Student: The target is a cystatin domain-containing protein from pineapple, Ananas comosus: MEKKNEEDDGDTSGEYTSEDDGYVWPDGTRRRTREEWARYHKQVEESEGFDVDLFLGTSEHGFTALTNFDDDDIIECTKAAIEHFNKENDASFRFVKIEKTTCLVVAGFWYYITFQAIDGEANLKIFQTITFYGLDHSIKIDLCRLKPGAT

The starting design is a minibinder of 80 residues: MTKEEEKAYLEEQYKEAEEDLKLYQKQYKELKAFRKLARKDPNFQSPSYKQIFRANSISYKHSIKDAKVLMKEIEQKLKQ

Predicted complex (target, then binder):
Amino acid sequence: MEKKNEEDDGDTSGEYTSEDDGYVWPDGTRRRTREEWARYHKQVEESEGFDVDLFLGTSEHGFTALTNFDDDDIIECTKAAIEHFNKENDASFRFVKIEKTTCLVVAGFWYYITFQAIDGEANLKIFQTITFYGLDHSIKIDLCRLKPGAT
Amino acid sequence: MTKEEEKAYLEEQYKEAEEDLKLYQKQYKELKAFRKLARKDPNFQSPSYKQIFRANSISYKHSIKDAKVLMKEIEQKLKQ
């Protein structure tokens, strides 16, 4: 985030300001620092949303790394994604396990899932999928691909 | 920066903050409506969903307050 051209003109009381790094809200959560925001934006850009740090003590909207991703809906989304990939690529991968998930809450749950699947030759591959899980429990597969740069 | 240039800059910053405020308020209202519906759905009762909704609700409240504080700060500078 680029710093705005704002200066203290001498009438600031020293109370809360909108750009106060290290501020702790009345609810006990802390504001992300400018450095943490820069790291977050870099991570989102470089990973296309699949890999962000968990910023302990903060609560920010946007991509959030999930610490628990064994929920039935996330598993269901992942299985649907690999099934969709198999149909499009005439393949037979089977879901193995989720490695990580980030989530974006925008009128539903956008899950960015990194997961393992195995082919008929016992080769383990890493996949990435972007799925939308709706309030009606519908699943939309936006992307399912072999993770770029994976061995 | 001249006084005229500083005023124009502050007015632009105020407009941007006002646009941000409107967006955050809209998104917060949508999140609250979504959360209300999810509370009735057994499929959305796990601790993960409760944590996700809480975190996003807190974040929008913070962004709304930040935008309002910034607008007030700019208004004060423009009255000088």

Where do they meet?

Tutor: The binder uses two helices and their connecting loop. Helix 1, the loop and the start of helix 2 cover a largely hydrophobic patch around target V105, F109, Y133 and L135. Helix 2 continues past target H61 to loops bearing Y16, W25, D27 and R31. The structures are computed, and every effect on binding comes from a calculation rather than a measurement.

Student: The first round is L37F, in helix 1, where the binder's leucine rests against target L135. What happens?

Tutor: The modelled interaction stays about the same. Phenylalanine meets the same residue, while the binder's Y24 contact and a hydrogen bond from its S59, both with target H61, drop out. The starting design remains the running best.

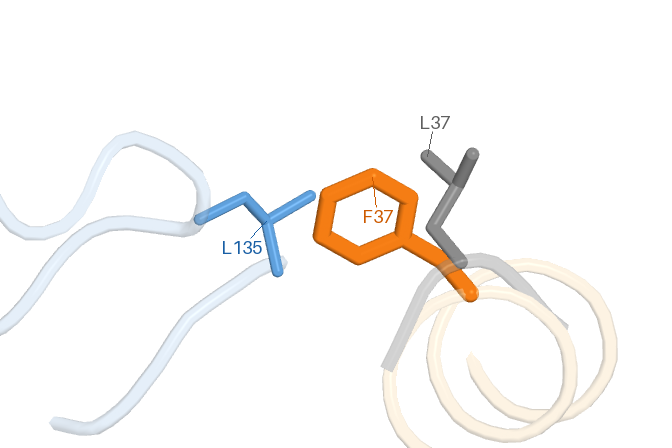
L37F beside target L135, with the old side chain in gray, the new one in orange and the target in blue. Here and below, any dashes link polar atoms that lie close in one sampled model; some don't hold up in repeat predictions, and the text doesn't count them.

Student: What about A67L? This helix 2 alanine has no consistent contact with the target.

Tutor: Predicted binding hardly moves, so alanine stays. The leucine variant cannot be placed reliably, which leaves no contacts to interpret.

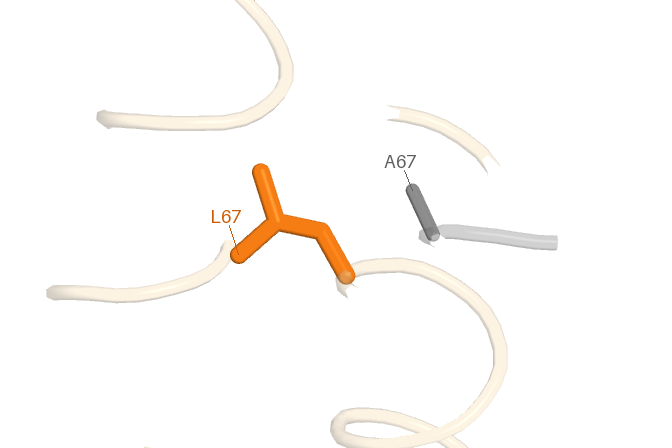
A67L, with no target residue near enough to draw.

Student: Y9E puts an acid in helix 1, replacing a tyrosine with no regular target partner. Does it matter?

Tutor: The modelled interaction is essentially unchanged, and Y9 is retained. Glutamate finds no partner either. Elsewhere, binder N43 gains a hydrogen bond to target H137, without evident benefit.

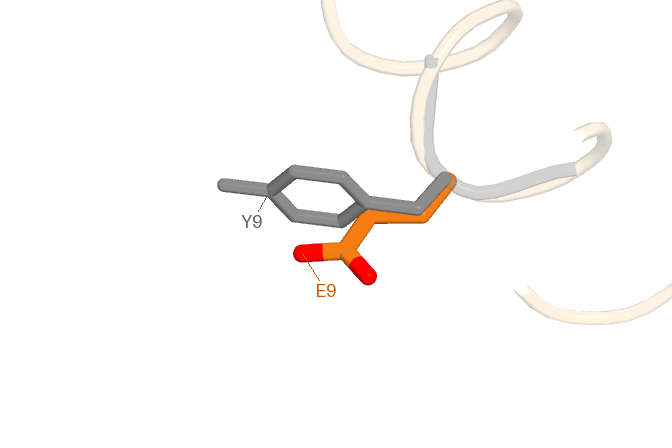
Y9E, with the old binder overlaid on the new pose and no target residue close enough to show.

Student: Binder Y49, early in helix 2, hydrogen-bonds to target D73 and lies against both D73 and F109. What does Y49A do?

Tutor: The modelled interaction gets much stronger, and this becomes the running best. Alanine keeps the contact with target F109 and gives up D73. In the binder's loop, F44 loses touch with target H137, but D41 now packs against that histidine and N43 hydrogen-bonds to it. Binder S46 also meets target D71. The bulky ring probably keeps the neighbouring loop from settling, at a cost that its hydrogen bond does not repay.

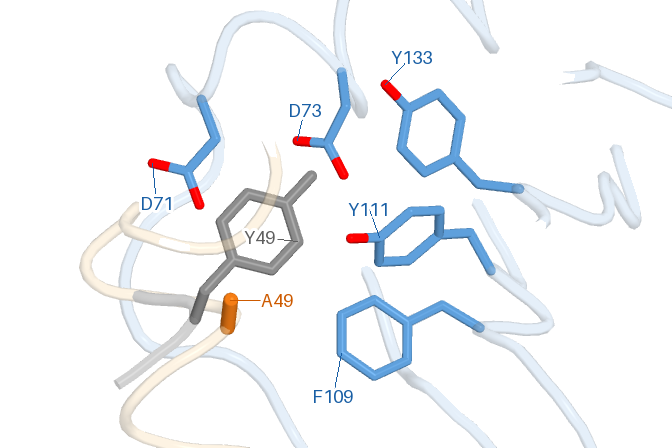
Y49A among target D71, D73, F109, Y111 and Y133.

Student: On that background comes S59G. The binder's serine, in helix 2, touches target E60 and H61, hydrogen-bonding to the histidine's backbone and side chain. How does glycine fare?

Tutor: It makes the modelled interaction far stronger, so the running best now carries Y49A and S59G. Glycine only grazes target S59, E60 and H61. However, binder N56 gains a hydrogen bond to the backbone of target G62, and binder L37 and F44 pick up target L135 and G134, respectively. Glycine usually costs helix stability, but here the absence of a side chain may let the helix fit better against the target loop.

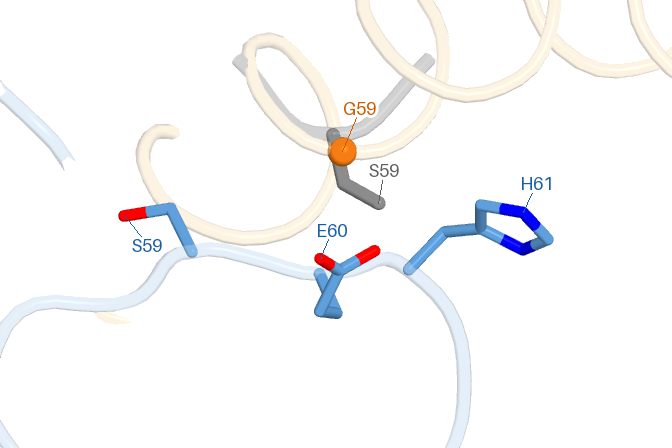
Binder S59G opposite target S59, E60 and H61.

Student: In the binder's loop, D41 leans on target H137 and hydrogen-bonds to it. What if D41N removes the charge?

Tutor: There is no appreciable change in predicted binding, and aspartate stays. Asparagine bonds to the backbone of target L135 instead, while binder F34 gains contact with target A107 and binder N43 with target Y133. One arrangement seems to compensate for the other.

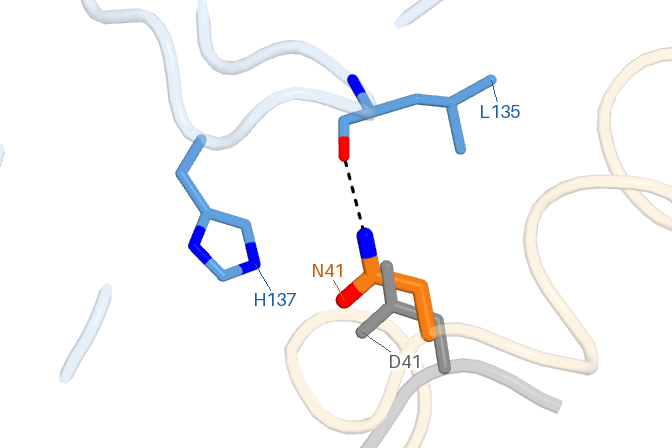
D41N with target L135 and H137.

Student: K36L replaces a helix 1 lysine that has no lasting hold on the target. And the result?

Tutor: The modelled interaction is about as strong as before, so the substitution is left behind. Leucine does not engage the target either, and binder F44 loses its contact with target G134.

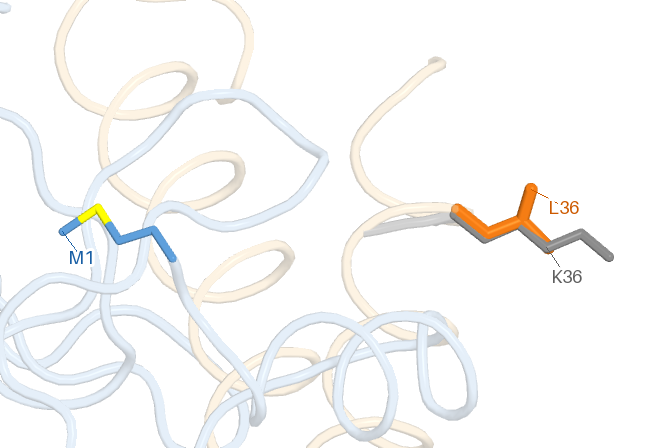
K36L shown with target M1.

Student: Binder L70, late in helix 2, just brushes target S18. How does L70H compare?

Tutor: It comes out level with the running best in predicted strength and is not kept. Histidine skims target S18 and E19, and binder V69 loses target T17. This position looks too peripheral for either side chain to contribute much.

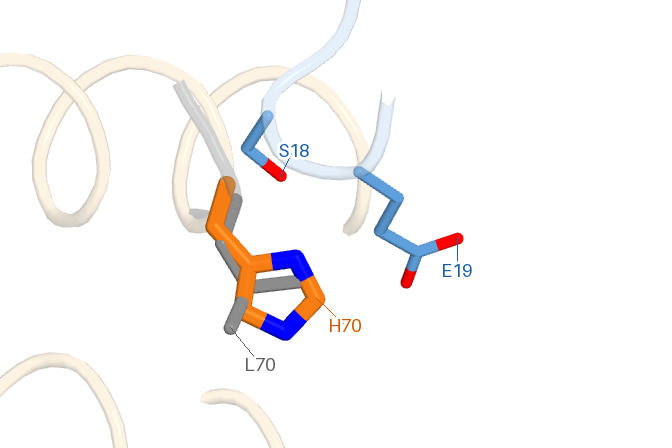
L70H near target S18 and E19.

Student: Next is Q13R, at a helix 1 glutamine without a stable target contact. What changes?

Tutor: In predicted strength, very little, so glutamine remains. Arginine does form a salt bridge with target E19. Such pairs compete with water when exposed, which may explain why this one adds nothing noticeable.

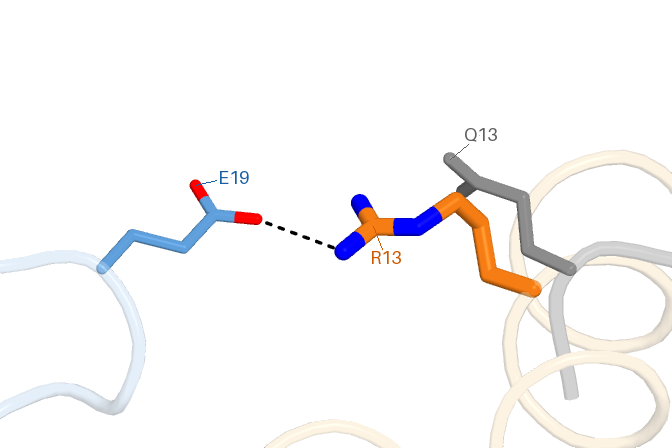
Q13R and target E19.

Student: And K29Y? That helix 1 lysine also lacks a steady partner on the target.

Tutor: The modelled interaction holds about even, and the running best is unchanged. Tyrosine finds no consistent surface to cover, and the contact between binder F44 and target G134 lapses.

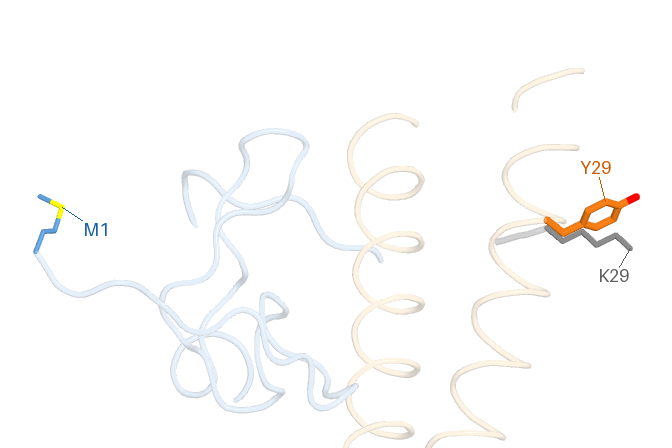
K29Y shown with target M1.

Student: Binder I52, in helix 2, sits among target L66, C103 and F109. What comes of I52Y?

Tutor: The modelled interaction gets much weaker, so isoleucine stays. Tyrosine touches target T64, C103, L104, V105 and F109 and hydrogen-bonds to the V105 backbone, but leaves L66. Elsewhere, the backbone of binder D66 gains a bond to target Y16, and binder F44 loses target G134. The long, polar-tipped ring probably fits poorly in a space suited to a compact hydrophobic side chain, even though it reaches more residues.

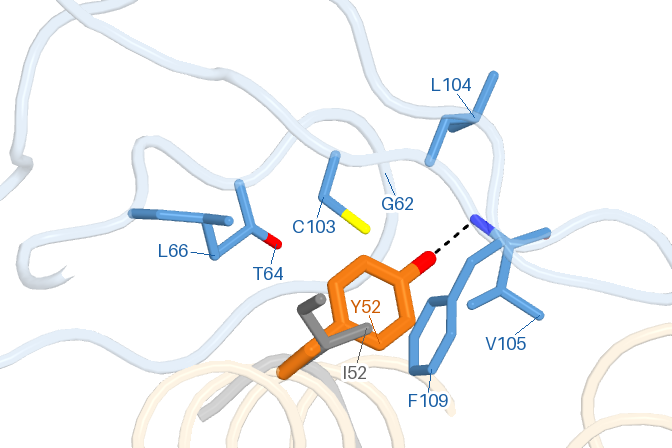
I52Y amid target T64, L66, C103, L104, V105 and F109.

Student: N56S shortens a helix 2 residue that contacts target H61 and bonds to the backbone of target G62. What follows?

Tutor: A weaker modelled interaction, and asparagine is retained. Serine scarcely reaches target H61 and V105, and the G62 bond is gone. Binder P47 gains contact with target N68, but binder S48 loses its bond to that residue's backbone, and binder F44 slips off target G134. Serine is polar too, but apparently too short to bridge the gap.

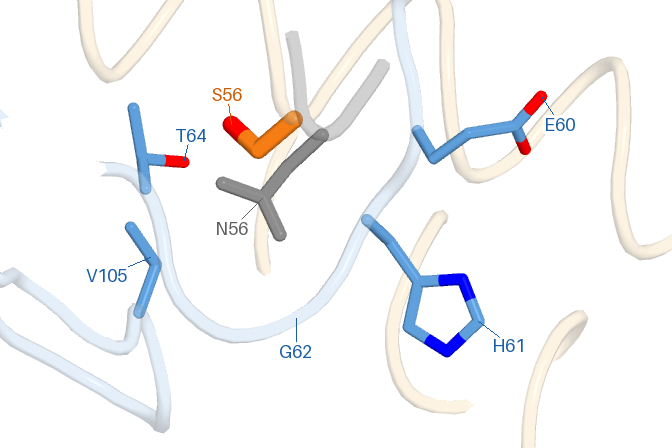
N56S with target E60, H61, G62, T64 and V105.

Student: K61R keeps the positive charge at a helix 2 position in glancing contact with target D8. Any difference?

Tutor: Predicted binding is much the same, and lysine stays. Arginine makes a similarly faint contact with target E6, while binder S46 loses a hydrogen bond to target D71. Neither basic side chain seems to grip this acidic stretch.

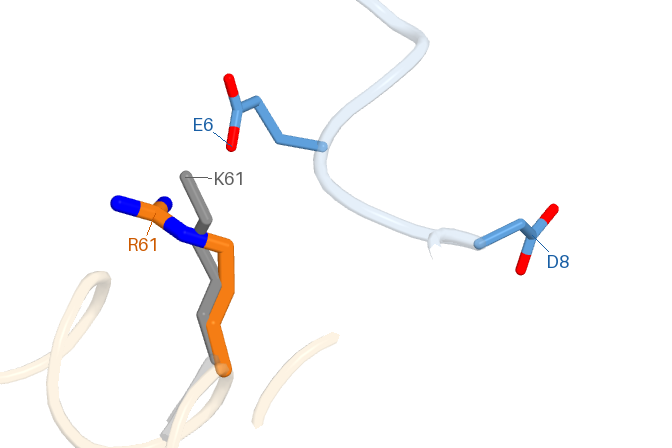
K61R near target E6 and D8.

Student: Its neighbour, binder H62, lies against target W25 and hydrogen-bonds to both W25 and D27. How does H62L turn out?

Tutor: The modelled interaction weakens, so the running best keeps histidine. Leucine contacts target R31 instead, and the binder shifts. Its R54 gains a salt bridge with target D27, but its L37, F44 and K65 lose target L135, G134 and Y16, respectively. A leucine side chain cannot form hydrogen bonds, and those made by histidine likely help hold the binder in register.

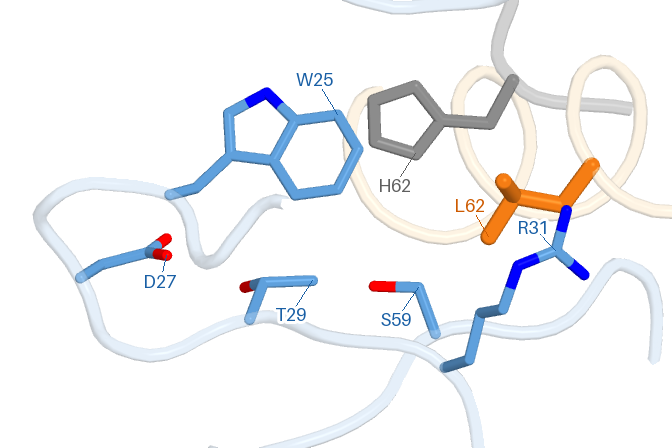
H62L with target W25, D27, T29, R31 and S59.

Student: This round returns to binder D41, with its packing and hydrogen bond at target H137. What does D41P do?

Tutor: Proline leaves the modelled interaction far weaker and is not carried forward. It makes no sustained target contact. Binder N43 also loses its hydrogen bonds to target Y133 and H137 and its packing against H137, although binder I52 gains target V105. Since asparagine is tolerated here, the lost charge is an unlikely cause. Proline restricts the backbone and lacks an amide hydrogen, so it probably distorts the loop.

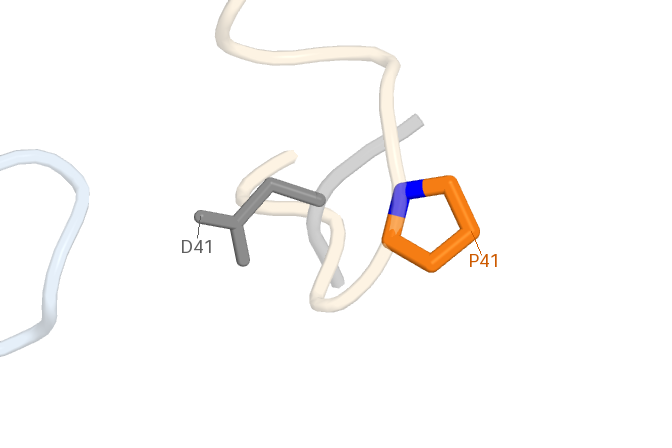
D41P, with the old binder superimposed on the new pose and no target residue within drawing range.

Student: Binder Y24 reaches from helix 1 to target H61. What if Y24F removes its hydroxyl?

Tutor: The modelled interaction is neither clearly stronger nor weaker, so tyrosine stays. Phenylalanine preserves the contact, suggesting that the ring is sufficient for it.

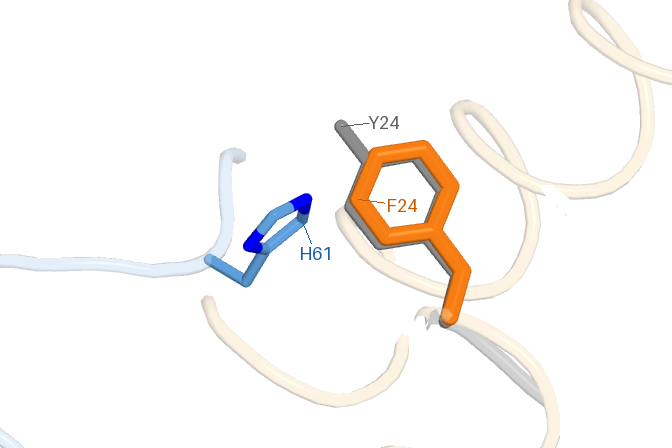
Y24F beside target H61.

Student: Y60F makes the same swap in helix 2, where the tyrosine also rests on target H61. How does it go there?

Tutor: Predicted strength again stays level, as does the choice of running best. The ring still meets target H61, so this hydroxyl also appears dispensable.

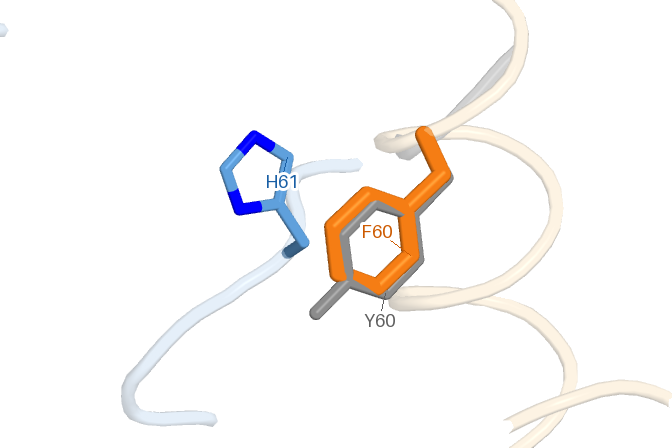
Y60F beside target H61.

Student: D41A trims the loop aspartate that touches and bonds to target H137 down to a methyl group. What is the effect?

Tutor: The modelled interaction is roughly unchanged, and the substitution is not adopted. Alanine only brushes target L135. Binder N43 loses its bond to target H137, but gains packing with target Y133 and a bond to the backbone of target G134. Binder F34 adds target A107, while binder S48 loses its bond to the backbone of target N68. With both alanine and asparagine tolerated, loop shape seems to matter more here than the aspartate's own contacts.

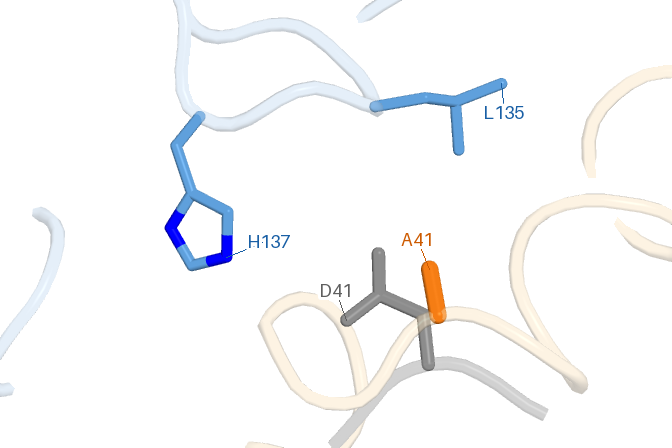
D41A with target L135 and H137.

Student: Which design ranks highest overall?

Tutor: The one carrying Y49A and S59G, whose modelled interaction is far stronger than the starting design's and whose interface is predicted with confidence: MTKEEEKAYLEEQYKEAEEDLKLYQKQYKELKAFRKLARKDPNFQSPSAKQIFRANSIGYKHSIKDAKVLMKEIEQKLKQ

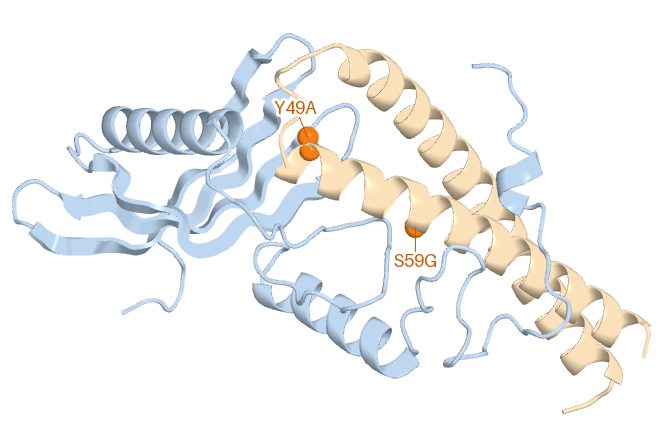
The whole final complex, with the target in pale blue, the binder in pale orange and the side chains that differ from the start as orange spheres.

Student: So what does this target want from a binder?

Tutor: The predictions favor small residues at two places on helix 2: alanine at 49, against target F109, and glycine at 59, against the target's H61 loop. Between them, they prefer compact, hydrophobic I52 and an N56 long enough to bond to the target backbone. Farther along, they favor binder H62, which both packs and hydrogen-bonds at target W25 and also bonds to target D27.

In the model, binder F34, F44 and F53 cover the hydrophobic patch, while binder N43, S48, Q51 and D66 supply polar contacts, though no round tests these directly. Either tyrosine or phenylalanine serves at binder positions 24 and 60.

The predictions argue against tyrosine at 49 or 52, serine at 56 or 59, leucine at 62 and proline at 41. The added charges and hydrophobic groups tried at the margins bring no clear computed gain. What they favor is a close fit along helix 2, with a connecting loop free to settle against the target.